Biochemist: Which surface does this minibinder cover on its target, the large ribosomal subunit protein bL21 from Ehrlichia canis?

The target sequence is: MFAVVETGGKQYKVKEQDVIRIEKLNASVGEEVTLSNVIALTDVNNNIVFTQSATVTASVLEQCRNDKIIIFKKKRRKNYRRKNGHRQYMTVLRVIKINNME

The starting binder is: GEQAERDEENADRLIMLAVRLYLLAEAVLRGRRDALGEMRYYLRRAERQREKTKKMSPGLRNSIRASIRRGRRVIRRAGQ

In silico complex, binder last:
């Protein structure tokens, strides 16, 4: 059984016990959070069901920052690029339970 | 094995394409005709990914077929 959740403008396919890295949430390490924007989940026959009534319970494992990797085909603009350092704050979650309210 | 991992990756790609098609179809149905070009692009990608994905559960196969059929219908109606 899996669910597809949307958070931070991105979609994540998750199963119970998965560890995922998502856009930052304001939560403390060890806190349980509920992801309420579940786009889809599987039924008992592995059909994809699109729903708005499911949630995903997860616990916060880590609050961290990852550097975004930018791949340039041509590296001729060193002065222009030295100001480019946008870093992404991430929250690491462990998926505890997929709740289907139907 | 490597083949089993590749099969799982292909199935995951199909699942995410079906989700993307669903969201785009909903946007088009709500009147966002600017999403129509993107929807055509992702429909073609979903069709190609289905051809590449040799092993699917029956449930996934049925869901992908329905997703592609719905996507074609929405695009056809929006182009009228």

Structural biologist: It covers a largely hydrophobic patch of strands. From the binder's first helix, Ile15, Met16, Val19, Tyr22 and Leu23 lie across target Phe2, Val4, Gln11, Ile39, Ile48 and Phe50, while Asp12 forms a salt bridge with target Lys13. From its third helix, Leu60 and Ser63 hydrogen-bond to the target backbone at Asn46 and Ile48. Every structure and outcome we discuss comes from computation rather than experiment.

Biochemist: The first step changes binder Asp12 to Trp, Tyr22 to Phe, Leu23 to Trp and Gly59 to Asn. What happens?

Structural biologist: The modelled interaction gets weaker. Trp23 reaches target Phe50, Thr51 and Gln52, and Asn59 bonds to the backbone of target Asn45. However, the salt bridge disappears, Phe22 lacks tyrosine's contact with target Ile39, and binder Val19 leaves target Val4. These losses may outweigh the gains, though no single mutation can be blamed.

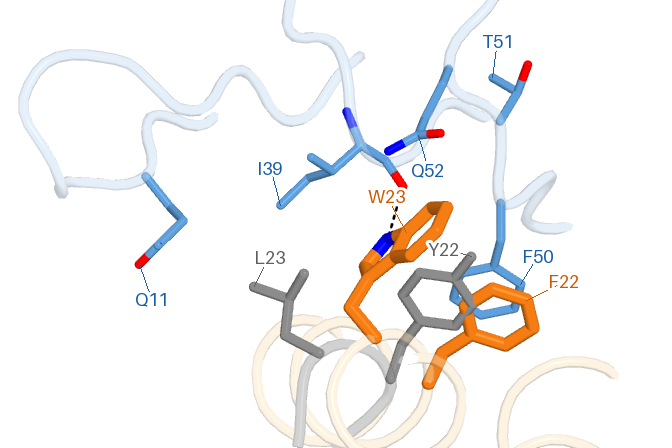
Leu23 to Trp and Tyr22 to Phe are shown with old side chains gray, new ones orange, and target Gln11, Ile39, Phe50, Thr51 and Gln52 blue. Dashes in these pictures mark polar contacts in a single prediction; the description keeps to bonds found in a majority of the models.

Biochemist: What about Tyr22 to His alone?

Structural biologist: It scores slightly below the start. The smaller, more polar ring still rests on target Phe50 but misses Ile39, which may explain the small cost.

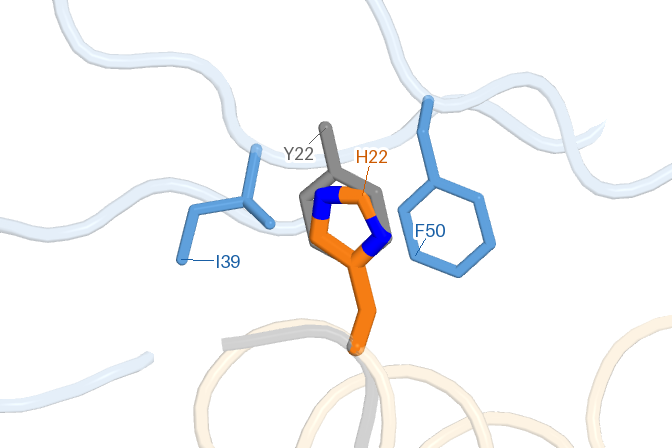
Tyr22 to His appears beside target Ile39 and Phe50.

Biochemist: And Ala18 to Phe, a turn earlier in that helix?

Structural biologist: That weakens the modelled interaction. Alanine only grazes target Phe50, and phenylalanine finds no stable partner. Binder Val19 and Tyr22 both lose target Ile39, suggesting that the extra bulk disturbs its neighbours.

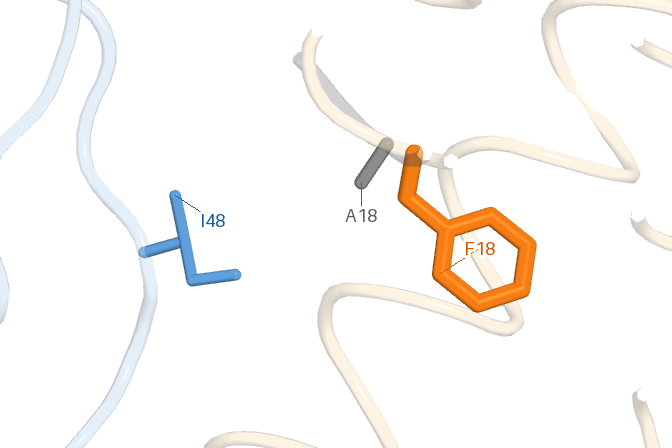
Ala18 to Phe is drawn with target Ile48.

Biochemist: Suppose Ala18 to Phe comes with Val19 to Met, Tyr22 to Met and Gly59 to Ser?

Structural biologist: The combination scores far below the start. The binder cannot be placed reliably, so there are no new contacts to interpret. Crowding where Val19 meets target Val4 and Ile39 is one possibility.

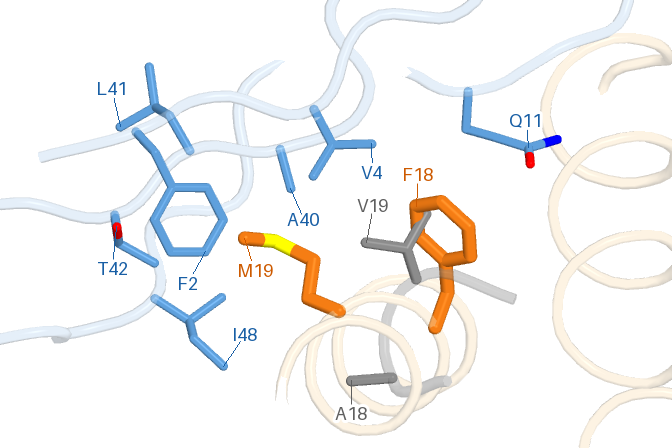
Val19 to Met and Ala18 to Phe are shown among target residues including Phe2, Val4 and Ile48.

Biochemist: How does binder Ala4 to Glu fare?

Structural biologist: The modelled interaction gets stronger, making this the best design so far, and Glu4 is carried forward. Neither residue, near the beginning of the first helix, has a steady contact with the target, so the contacts do not explain the gain.

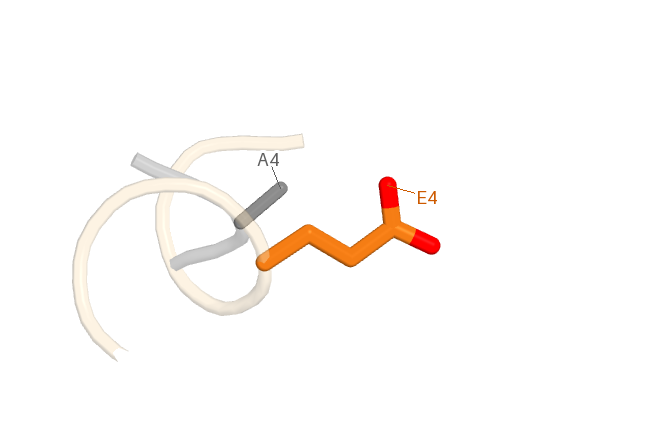
Ala4 to Glu is shown with no target residue near enough to draw.

Biochemist: Next is Ser57 to Glu, in the loop before the third helix.

Structural biologist: It scores about level with the best design so far and is not kept. Glutamate rests against target Asn46, which serine only brushes, but the added contact brings no clear benefit.

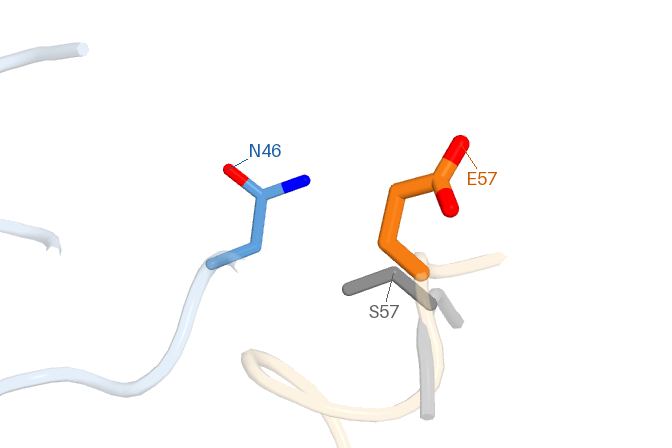
Ser57 to Glu appears next to target Asn46.

Biochemist: What does Leu60 to Thr do?

Structural biologist: The modelled interaction is essentially unchanged, so leucine stays. Threonine keeps the backbone-to-backbone hydrogen bond with target Asn46, adds another through its hydroxyl, and meets target Ile48. Binder Ile15 loses that same isoleucine, perhaps offsetting the gains.

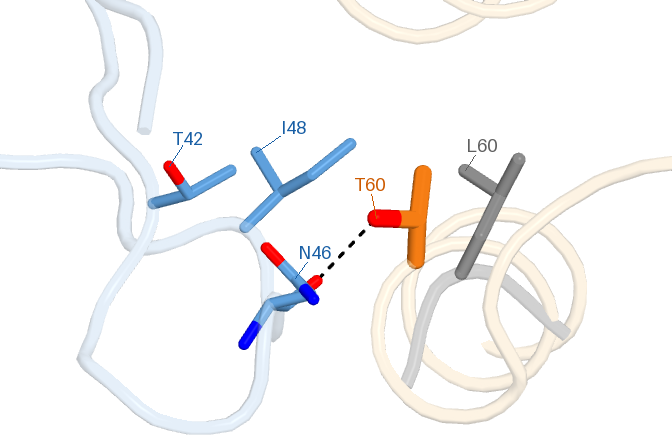
Leu60 to Thr is shown with target Thr42, Asn46 and Ile48.

Biochemist: Now take Tyr22 to His, Arg33 to Lys, Asp34 to Glu and Ser57 to Ala together.

Structural biologist: They score about the same as the best design so far, and none is retained. His22 again holds target Phe50 without Ile39, while Ala57 lies against target Asn46. The two second-helix mutations preserve charge and make no lasting target contact.

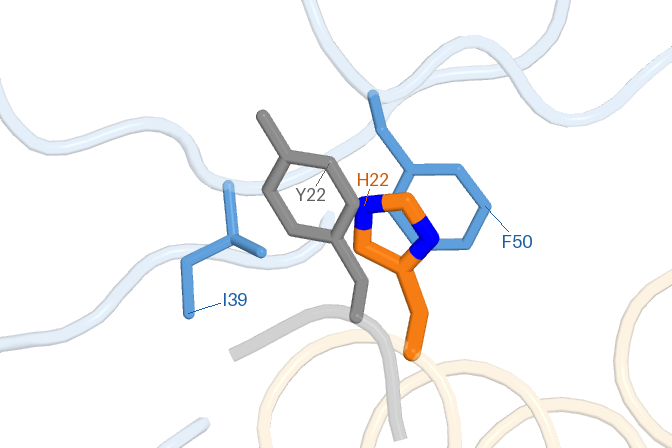
Tyr22 to His is drawn against target Ile39 and Phe50.

Biochemist: And Asp12 to Asn with Tyr22 to His, Ser57 to Ala and Asn62 to Arg?

Structural biologist: Again there is no appreciable change, and nothing carries forward. Asn12 replaces the salt bridge to target Lys13 with a hydrogen bond, so a neutral polar partner may suffice. His22 and Ala57 behave as before, and binder position 62 stays at the fringe of the interface.

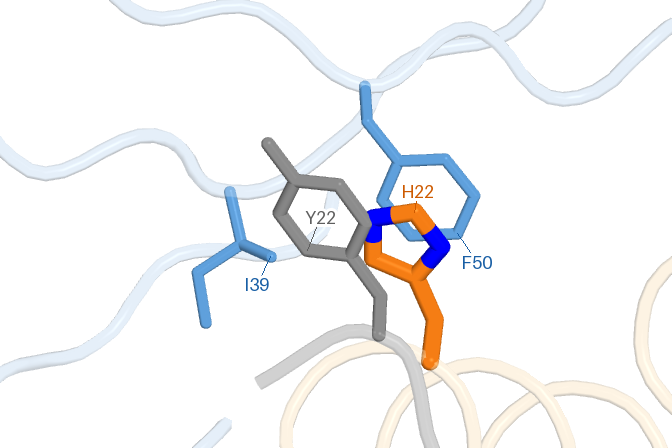
Target Ile39 and Phe50 accompany Tyr22 to His.

Biochemist: What follows from Leu23 to Asp?

Structural biologist: The modelled interaction gets much weaker. Leucine covers target Ile39, whereas aspartate gives up that contact and puts a negative charge near target Glu6. A new hydrogen bond to target Gln11 apparently cannot make up for the lost packing and likely repulsion.

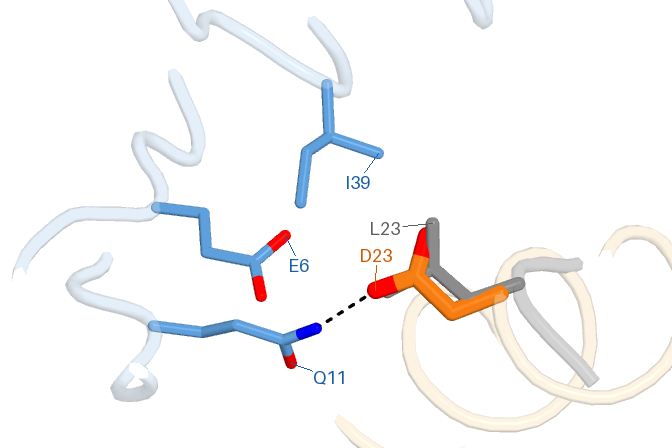
Leu23 to Asp is shown with target Glu6, Gln11 and Ile39.

Biochemist: How about binder Arg13 to Ile together with Tyr22 to His?

Structural biologist: The pair scores below the best design so far. His22 loses target Ile39 as usual, while binder position 13 has no steady target contact with either side chain. The contacts leave it unclear why this costs more than histidine alone does in the starting design.

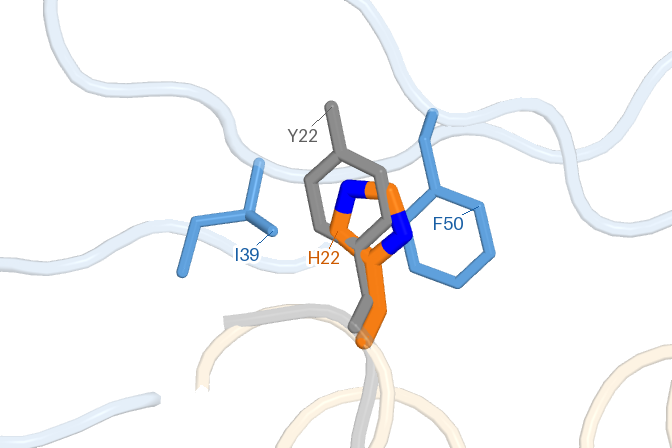
Tyr22 to His is pictured near target Ile39 and Phe50.

Biochemist: What happens with Leu60 to Asn?

Structural biologist: It scores far below the best design so far. The backbone bond to target Asn46 gives way to bonds with target Asn47 and Ile48, and binder Asp12 and Ile15 lose packing against target Lys13. Since threonine is tolerated here, a shift in how the binder sits seems a likelier cause than polarity alone.

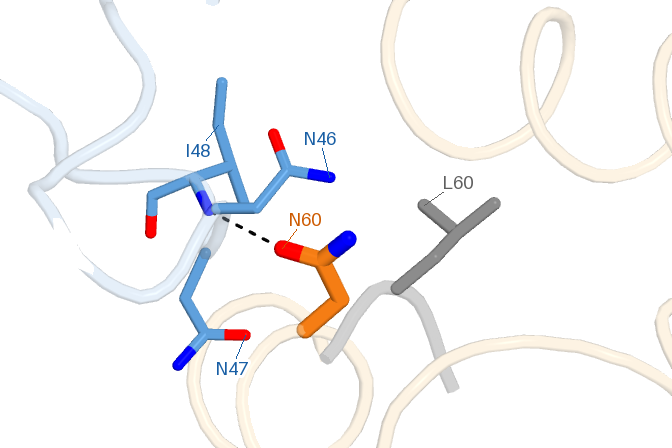
Leu60 to Asn appears with target Asn46, Asn47 and Ile48.

Biochemist: The next step pairs Val19 to Asn with Asn62 to Thr.

Structural biologist: The modelled interaction becomes far weaker, with no dependable placement of the binder. Valine sits on target Val4 and Ile39, hydrophobic side chains that offer an amide no hydrogen bonds. That makes position 19 the likelier cause, although the step does not separate it from the peripheral position 62.

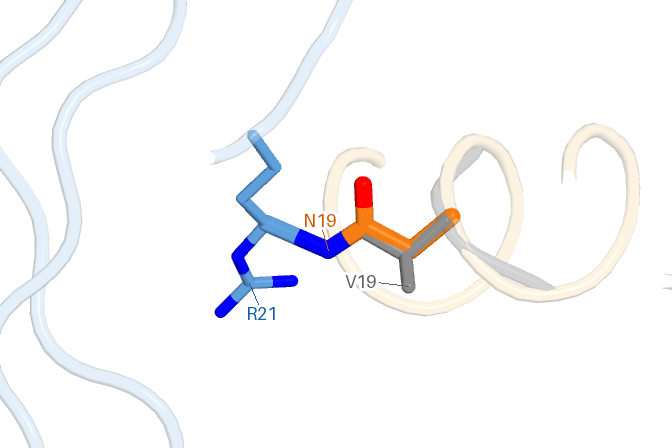
Val19 to Asn is shown with target Arg21, the old binder overlaid on the new pose.

Biochemist: What about Glu51 to Arg and Ser67 to Ile?

Structural biologist: Together they strengthen the modelled interaction, and both join Glu4 in the best design so far. In the third helix, Ser67 has no steady partner, but isoleucine reaches the ring of target Phe50. Binder Val19 also trades target Ile39 for Phe50. Better hydrophobic cover of that ring is a plausible reason, though Arg51, in the second helix, could contribute without a stable contact.

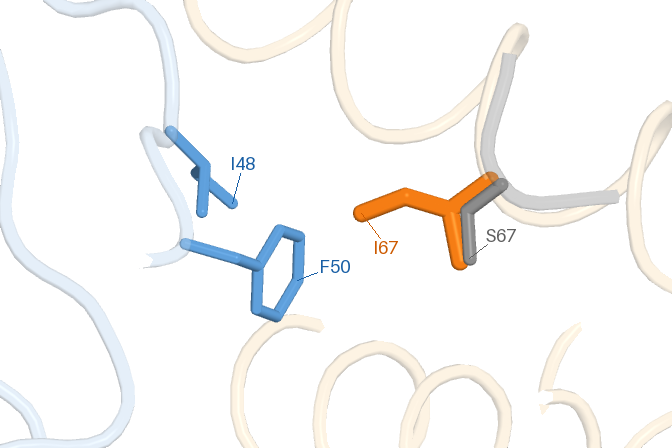
Ser67 to Ile is drawn beside target Ile48 and Phe50.

Biochemist: On that background, what do Asp12 to Asn and Tyr22 to His do?

Structural biologist: The design scores about level, and neither is kept. Asn12 again hydrogen-bonds to target Lys13. Tyr22 by now rests only on target Phe50, so histidine may have little to lose.

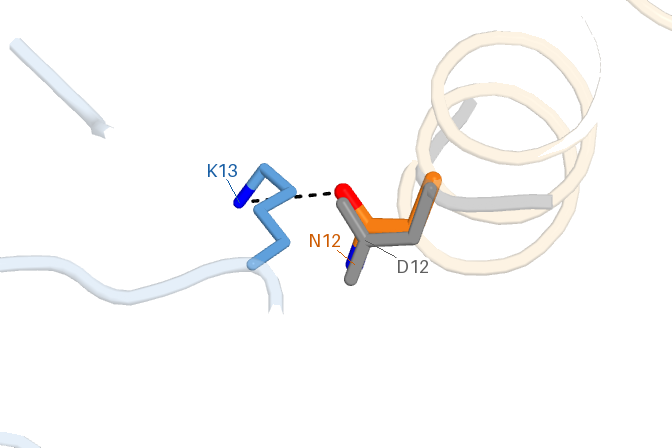
Asp12 to Asn appears beside target Lys13.

Biochemist: And Asp12 to Gln, Val19 to Arg, Arg20 to Asn and Leu60 to His?

Structural biologist: That set scores far below the best design so far, and its position on the target is uncertain. A long, charged arginine probably suits valine's place against target Val4 and Phe50 poorly. However, the residues facing target Lys13 and Asn46 change too, so the cause is unresolved.

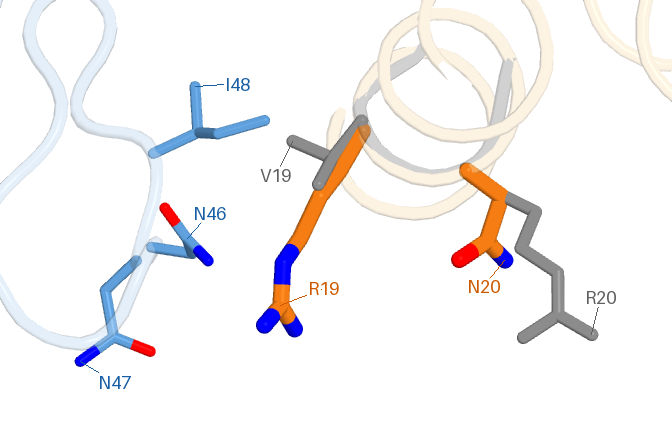
Val19 to Arg and Arg20 to Asn are shown with target Asn46, Asn47 and Ile48, the old binder overlaid on the new pose.

Biochemist: What comes of Tyr22 to His, Ser57 to Glu, Leu60 to Thr and Arg77 to Glu?

Structural biologist: The modelled interaction gets slightly stronger, and all four are kept. Thr60 retains leucine's contacts, adds a hydrogen bond to the backbone of target Asn46 and reaches target Phe2. Glu57 leans on Asn46 in place of serine's hydrogen bond, His22 keeps target Phe50, and binder Ile64 gains target Ile48. Glu77 has no steady target partner. None of the first three helps alone in earlier designs, so the credit stays with the group.

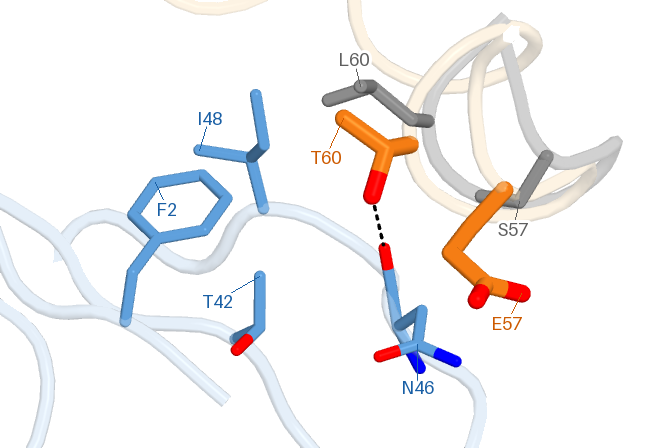
Leu60 to Thr and Ser57 to Glu are drawn with target Phe2, Thr42, Asn46 and Ile48.

Biochemist: How do Glu57 to Asp and Gly59 to Leu compare?

Structural biologist: They score below the best design so far. Asp57 adds a hydrogen bond to target Asn46, and Leu59 covers target Asn45 and Asn46, which glycine only skims. Elsewhere, binder Glu8 loses its salt bridge to target Lys15, and binder Met16 and Thr60 leave target Lys13 and Phe2, respectively. The local gains may come at the expense of the wider fit.

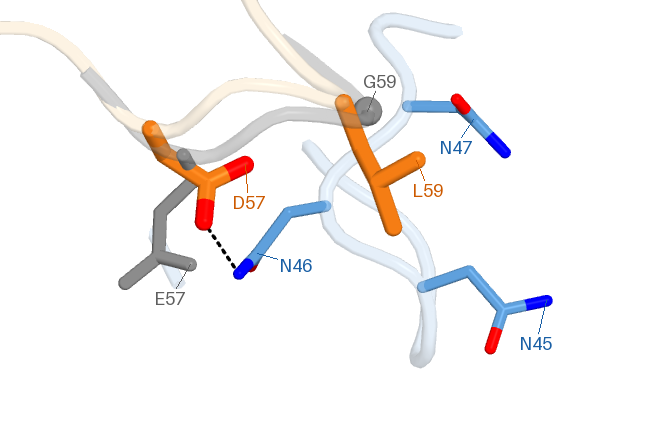
Gly59 to Leu and Glu57 to Asp appear with target Asn45, Asn46 and Asn47.

Biochemist: Which design is best overall?

Structural biologist: The one carrying Ala4 to Glu, Tyr22 to His, Glu51 to Arg, Ser57 to Glu, Leu60 to Thr, Ser67 to Ile and Arg77 to Glu. It scores far above the start, and its interface is predicted with confidence.

Its sequence is: GEQEERDEENADRLIMLAVRLHLLAEAVLRGRRDALGEMRYYLRRAERQRRKTKKMEPGTRNSIRAIIRRGRRVIREAGQ

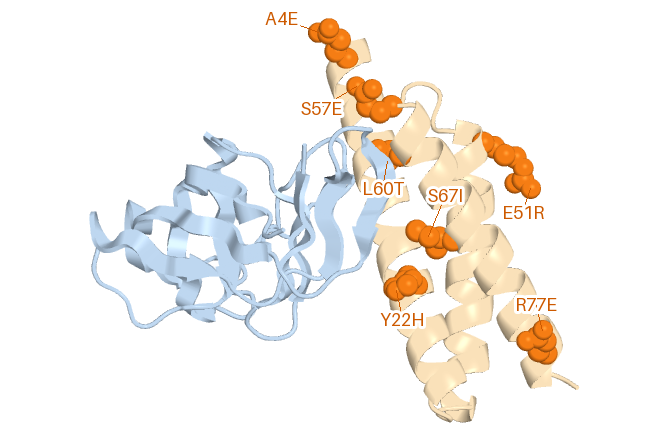
The whole final complex shows the target in pale blue and the binder in pale orange, with side chains that differ from the start as orange spheres.

Biochemist: So what does this target want from a binder?

Structural biologist: The predictions favor hydrophobic side chains at binder positions 15, 16, 19, 23, 64 and 67, covering target Phe2, Val4, Ile39, Ile48 and Phe50, with tyrosine or histidine at 22 against Phe50. They also favor hydrogen bonds to the target backbone at Asn46 and Ile48, supplied by leucine or threonine at binder position 60 and serine at 63. Aspartate or asparagine at binder position 12 suits target Lys13, and binder Glu8 pairs with target Lys15. Binder Glu4 is favored for reasons the contacts do not reveal.

The predictions argue against aspartate at binder position 23, near target Glu6, a bulky ring at 18 and asparagine at 60. Binder Val19 is best left small and hydrophobic, since every variant replacing it scores far lower, although each also carries other mutations.